An arginine, long and positively charged, sits on a helical stretch of our target, an excisionase family DNA binding protein from Pseudonocardiaceae. The rest of the site mixes acidic, polar and hydrophobic residues, mostly in helices, with a few in a loop.

The target sequence is: MTADVPELLTYQQAADQLTMSVRSLRRLVNAGKVPHRRIGHLVRFTTDDLTEILASARIAPLPRSPRRPRH

The binder is a nanobody (VHH), which starts as: QVQLVESGGGSVQAGGSLRLSCAASGVTSGILIMGWFRQAPGKQREFVAAIKISDGKTYYADSVKGRFTITRDNAKNTMYLQMDSLKPEDTAVYYCNAYVKLPGQLIKDYWGQGTQVTVSS

Structure prediction before any mutation:
């Protein structure tokens, strides 16, 4: 009975983990610059989507990100 | 208390090879990304390579493509950087880095203490 379905995160949950505002994350989604899921009219993110966004930020920093790799 | 421990650094002549290792301990929820950064004297820390744990996708800085290969142990939580065709410009302290998923849907990055790589001409 243990759920094996990937956890789906809302805009707010994803933005919190990425240390960015929802407005900024929504802008990136609307511009087609970050991976996401659409379920009906809702936008959601998997952990893998967030991982890809974080990996991409290591190579090319995201706009207005409050966090950068240190040193 | 996540800890990352690098090893395998040392001195080699140009054209030589080294293999770095990074062992992660204290991980309870899972590692999302492991990777390497480096910092040469007087320069900012720069990205070298990373591997996404879920699917094994790899990422490389342009300066190391074709010479460095990042891999991960099948037993998890240990990754390697094979460095071939080393150049004096690769001289730096190499840092292991990981993004770890924590309880409460938090993601946090962790850093090792670094291992010195010196490439002499």
């Amino acid at each position: 009975m243990t759920a094996d379905v990937p956890e789906l995160l809302t805009y707010q949950q994803a933005a919190d983990q990425l240390t960015m505002s929802v407005r900024s994350l929504r802008r990136l989604v609307n511009a087609g610059k970050v991976p996401h899921r659409r379920i009906g009219h809702l936008v959601r993110f998997t952990t893998d989507d967030l991982t890809e966004i974080l990996a991409s930020a290591r190579i090319a920093p995201l706009p207005r990100s409050p966090r950068r790799p240190r040193h | 208390q996540v800890q990352l421990v690098e090893s395998g650094g040392g001195s080699v002549q140009a054209g030589g090879s080294l293999r770095l290792s990074c062992a992660a301990s204290g991980v309870t929820s899972g590692i999302l990304i492991m990777g390497w950064f480096r910092q040469a004297p007087g320069k900012q820390r720069e990205f070298v390579a990373a591997i996404k744990i879920s699917d094994g996708k790899t990422y490389y800085a342009d300066s190391v493509k074709g010479r460095f290969t990042i891999t991960r142990d099948n037993a998890k939580n240990t990754m390697y950087l094979q460095m071939d065709s080393l150049k004096p410009e690769d001289t730096a302290v190499y840092y292991c880095n990981a993004y770890v998923k924590l309880p409460g849907q938090l993601i946090k990055d962790y850093w090792g203490q670094g291992t010195q790589v010196t490439v002499s001409s």

All structures and binding outcomes here are computational estimates, and none has been measured. Numbering runs sequentially along each chain and follows no antibody scheme. Replacements are always in the binder, and target residues are labelled as such. Each variant is built on and compared with the best design so far, called the reference. At first this is the starting design, which cannot be placed on the target with confidence.

In our computational screen, L32Q, in CDR1, is predicted to weaken binding. A polar amide replaces a hydrophobic side chain, but neither design has a dependable pose, so contacts cannot explain the result. We keep L32.

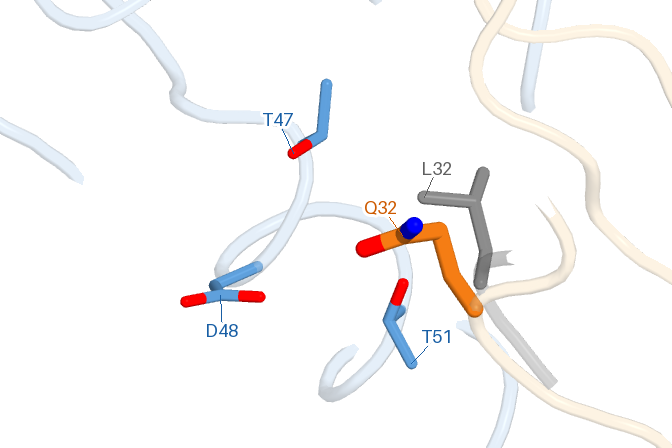
L32Q near target T47, D48 and T51, with the old side chain gray, the new one orange and target residues blue. Each close-up shows one of several predicted models, with close polar atoms joined by dashes; the text goes by what most predictions agree on, which may be fewer bonds.

With I33L/N97H, the binder likely ranks above the reference. A credible complex now appears: L33 in CDR1 rests against target A55 and R58, while H97 in CDR3 lies against that arginine and hydrogen-bonds to it. Because the replacements arrive together, neither can take sole credit. Both enter the new reference.

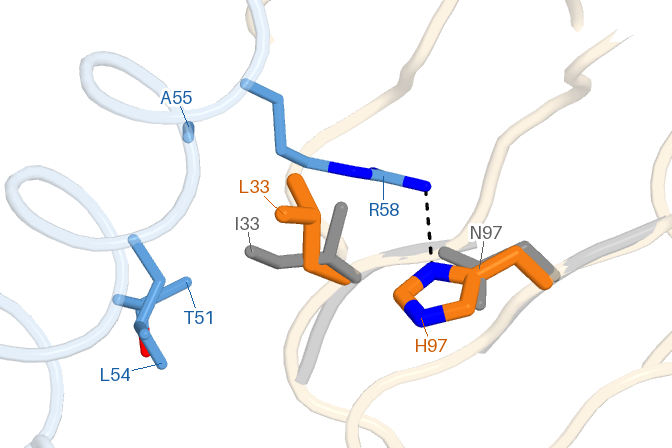
I33L/N97H with target T51, L54, A55 and R58.

Predicted binding strength for the L106I variant seems level with the reference. This CDR3 leucine has no lasting contact with the target, and isoleucine only grazes target Q17, so the change in branching probably has little to act on. The reference stands.

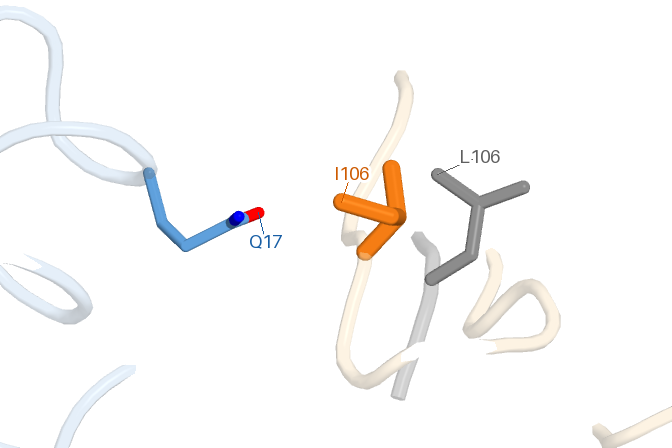
L106I beside target Q17.

For G35S, the computed effect on complex formation is essentially nil. Glycine brushes target R58, whereas serine finds no steady partner. The pose shifts: binder F37 moves from target R58 to target I59 and A60, binder F47 and Y59 leave target I59, and the backbone of binder Y60 hydrogen-bonds to target R58. These exchanges may cancel out. G35 stays.

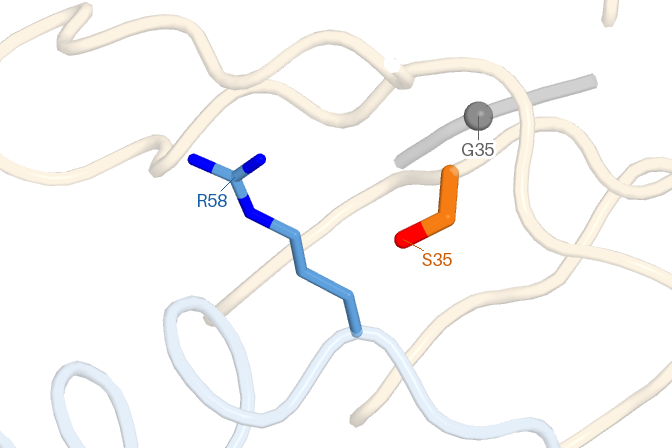
G35S beside target R58.

Our screen predicts that L32K weakens binding. Lysine lies against target T47 and T51 just as leucine does. In CDR3, L106 gains contact with target Q17, but Q105 loses its backbone hydrogen bond to that residue and I107 leaves target L50. Taken with L32Q, this suggests that long polar side chains suit position 32 poorly.

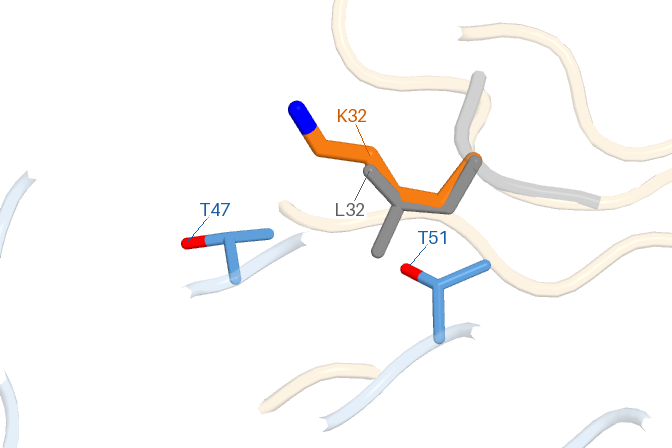
L32K with target T47 and T51.

With L32M/L33D/S54E/I107E, the binder likely ranks far below the reference, and no reliable pose remains. Carboxylates replace L33, which meets target A55 and R58, and I107, which meets target Q17 and L50. Another replaces S54, a hydrogen-bond partner of target D48. Buried charge and repulsion between acids are plausible causes, though we cannot separate them.

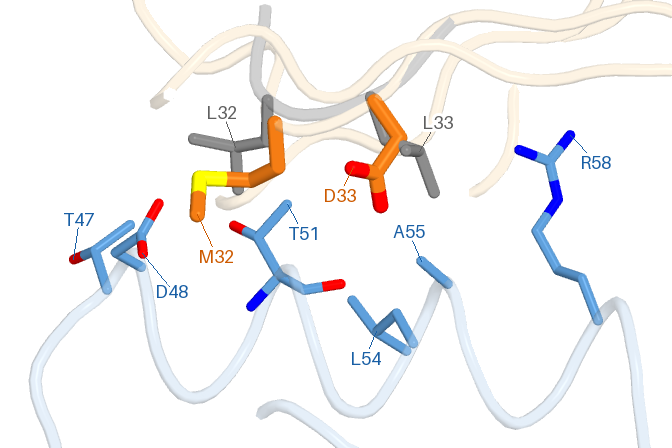
L33D and L32M laid onto the reference pose, near target T47, T51, A55 and R58.

Modelled binding for L32A/Q105L/L106I/D109E seems stronger than for the reference. L105 gives up glutamine's hydrogen bond to target E7 but nestles among target E7, L8, L9 and T47, keeping the backbone bond to target Q17. The smaller A32 touches target T51 and no longer reaches target T47. I106 skims target Q17, and E109 has no steady partner. The broader packing of L105 is a tempting explanation, but it is not tested alone. All four replacements carry forward.

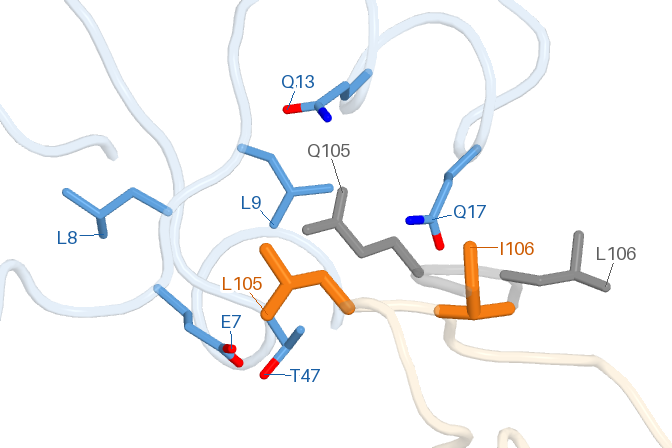
Q105L and L106I with target E7, L8, L9, Q17 and T47.

For L33V/H97N/L105E/I107P, the expected consequence is a large loss of binding. The binder no longer docks convincingly. The replacements disturb L33 against target A55 and R58, the H97 hydrogen bond to target R58, the L105 packing around target L8 and L9, and the I107 backbone bond to target Q17. Any of these could contribute.

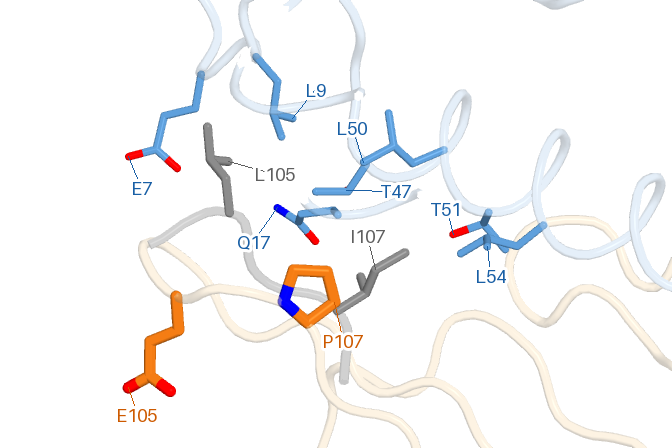
I107P and L105E laid onto the reference pose, near target E7, L9, Q17, T47 and L50.

In our screen, L33V alone is predicted to weaken binding greatly. Leucine sits against target A55 and R58, whereas valine scarcely reaches target T51 and A55, and the pose shifts. Valine is shorter and, like the original isoleucine, branches next to the backbone. Position 33 therefore seems to need leucine's shape as well as its hydrophobicity.

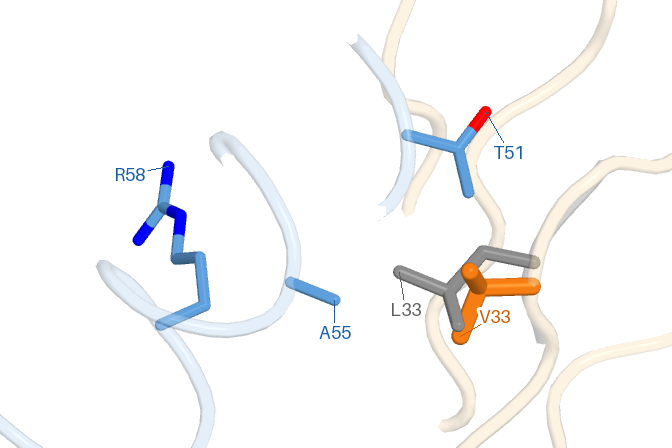
L33V with target T51, A55 and R58.

With H97N/L105R/I106L/I107P, the binder likely falls far below the reference. No trustworthy pose emerges, even with L33 intact. Arginine brings charge to the patch around target L8 and L9, asparagine may miss target R58, and proline may disrupt the backbone bond to target Q17. Position 106 is a less likely cause, given the earlier neutral swap there.

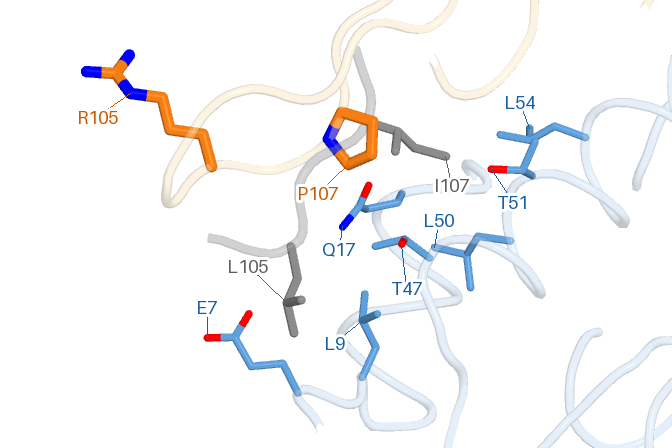
L105R and I107P laid onto the reference pose, near target E7, L9, Q17, T47 and L50.

Predicted binding strength for G35N/K57E/Y59H/I106K is far lower than for the reference. In CDR2, K57 forms a salt bridge with target E52, and E57 puts a like charge there instead. H59 trades tyrosine's hydrogen bond to target E52 and packing on target A55 for similar contacts with target R58. Binder K52 and S54 release target D48, which pairs with binder K101, while N35 and K106 make only glancing contact. Disruption at the target's acidic patch is a reasonable, unproven explanation.

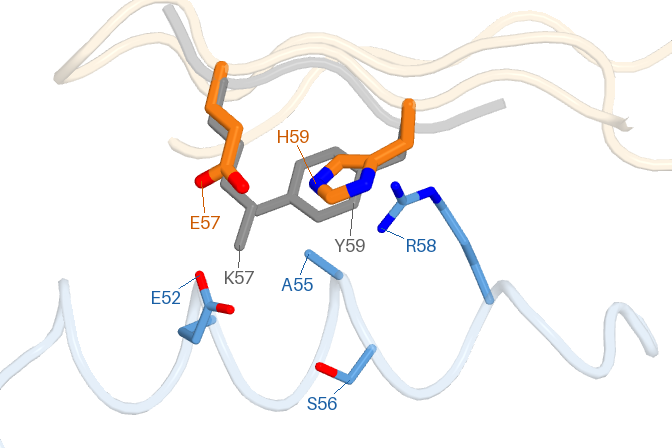
Y59H and K57E with target E52, A55, S56 and R58.

For K52R, the computed consequence for complex formation is a loss. Arginine keeps the salt bridge to target E52 and the packing on target T51, but the pose shifts and target D48 loses its bonds to binder positions 52 and 54. New links from binder Y99 and E109 to target R58 apparently do not compensate. The slimmer lysine may fit better between the acids.

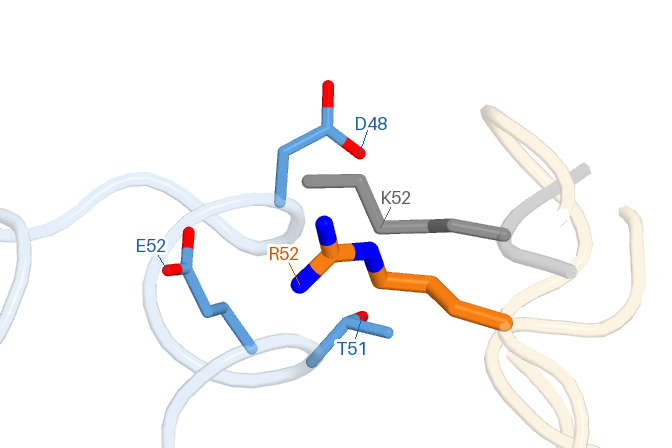
K52R with target D48, T51 and E52.

Our screen predicts weaker binding for Y99F. The CDR3 ring still lies on target L54 and now also meets target R58, which gains a salt bridge with binder E109. These contacts do not explain the cost of removing the hydroxyl. Y99 stays.

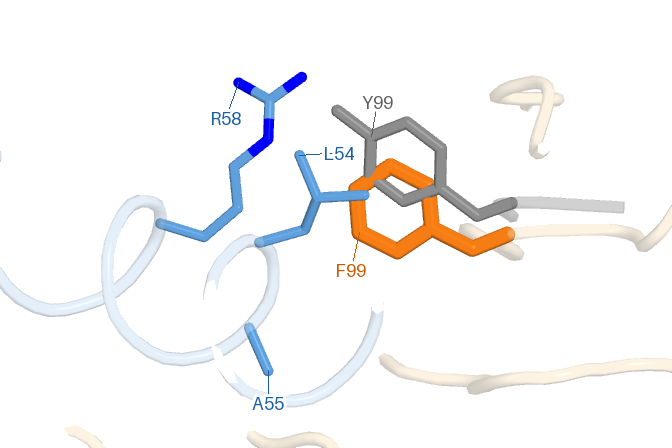
Y99F with target L54, A55 and R58.

With I107L, the binder likely ranks above the reference. The backbone hydrogen bond to target Q17 persists, while the side chain moves from target T47 to target L50. Leucine against leucine plausibly makes a better hydrophobic match. This variant becomes the reference.

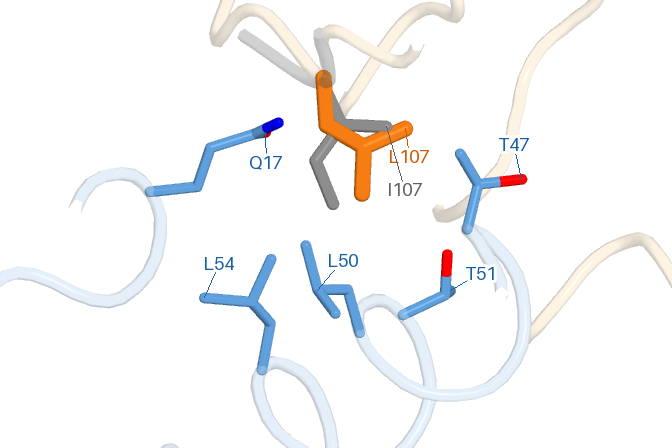
I107L with target Q17, T47 and L50.

Modelled binding for H97D seems stronger than for the reference. Histidine's hydrogen bond to target R58 becomes a salt bridge, and pairing a negative carboxylate with the positive guanidinium group probably accounts for the gain. D97 carries forward.

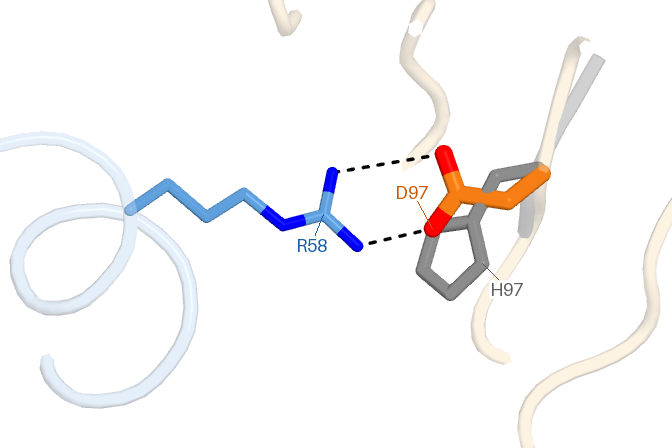
H97D beside target R58.

For L107P, the expected effect on complex formation is a large loss. Leucine supplies a backbone hydrogen bond to target Q17 and packing against target L50, and with proline the binder has no convincing placement. Proline lacks an amide hydrogen and restricts the backbone, which may also help explain the earlier variants containing it.

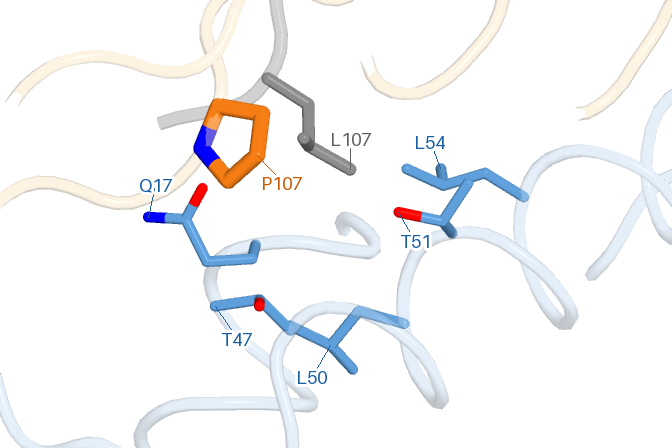
L107P near target Q17, T47 and L50.

In our screen, S54K is predicted to leave binding about unchanged. Lysine turns serine's hydrogen bond to target D48 into a salt bridge, but binder K52 loses its own bridge to that acid. One lysine seems simply to displace the other, and we keep S54.

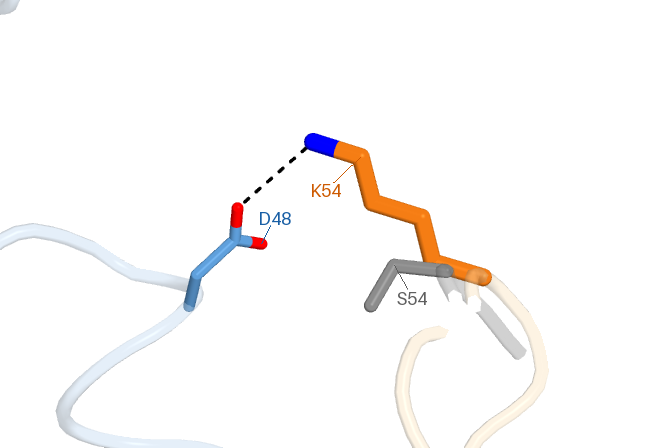
S54K beside target D48.

With L33M/Y59R/D97Q/E109V, the binder likely ranks far below the reference, and its pose becomes uncertain. D97 and E109 both form salt bridges with target R58 in the reference, and both lose their charge. Also altered are L33, which lies on target L54 and A55, and Y59, which engages target E52, A55 and I59. No single replacement can be blamed.

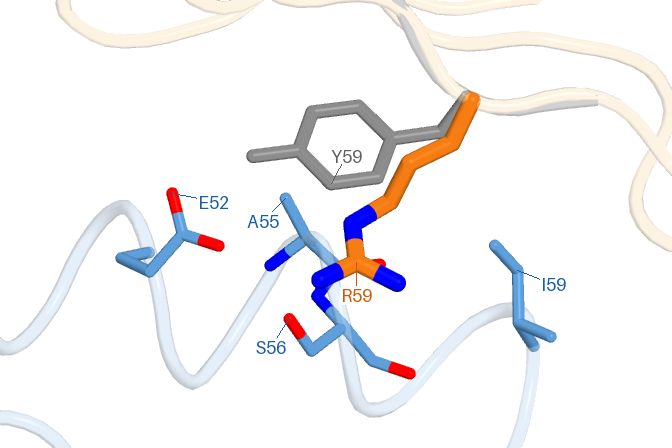
Y59R laid onto the reference pose, near target E52, A55, S56 and I59.

Predicted binding strength for L107Y is far lower than for the reference. Tyrosine keeps the contacts with target Q17 and L50, and also presses against target T47 and hydrogen-bonds to its backbone. Binder Y99 gains contact with target R58, but binder L105 comes away from target L8 and T47. The bulky ring may crowd out its neighbour's packing, so L107 stays.

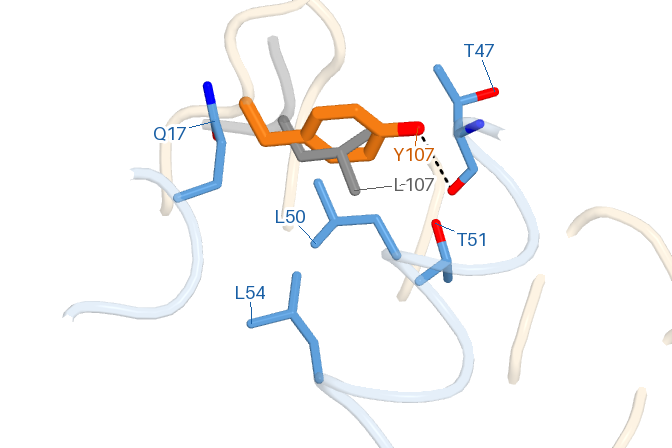
L107Y with target Q17, T47 and L50.

The best design overall is the H97D variant, which differs from the start by L32A/I33L/N97D/Q105L/L106I/I107L/D109E. It has a confidently modelled interface and is predicted to bind far better than the starting design.

Its sequence is: QVQLVESGGGSVQAGGSLRLSCAASGVTSGIALMGWFRQAPGKQREFVAAIKISDGKTYYADSVKGRFTITRDNAKNTMYLQMDSLKPEDTAVYYCDAYVKLPGLILKEYWGQGTQVTVSS

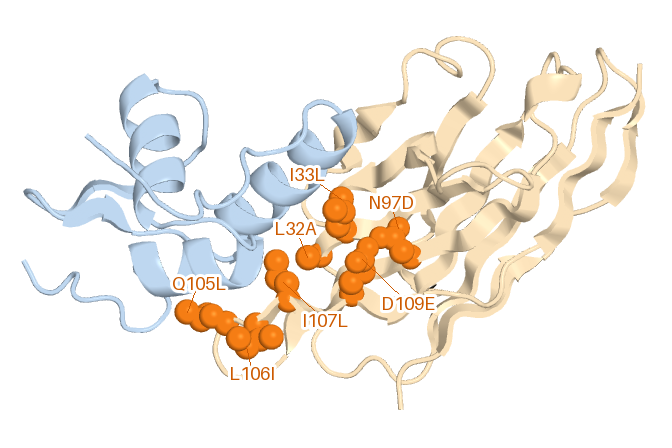
The whole final complex, with the target pale blue, the binder pale orange and side chains that differ from the start as orange spheres.

The predictions favor a binder that complements both charged regions of this site. Target R58 takes the acids D97 and E109, with framework F37 and F47 packed against it. Target D48 and E52 take positive charges and hydrogen-bond donors from CDR2: K52, K57, Y59, and serine or lysine at 54.

Elsewhere, the predictions favor leucines in the binder: L33 on target L54 and A55, L105 around target L8 and L9, and L107 on target L50, with the CDR3 backbone free to bond to target Q17. Binder Y99 covers target L54, alanine is accommodated at 32, and modest changes at 35 and 106 matter little. They disfavor long polar residues at 32, valine at 33, proline or tyrosine at 107 and, less certainly, acids facing the target's acidic patch. Even the conservative K52R and Y99F are predicted to cost binding, so matching a side chain's chemical class is not enough.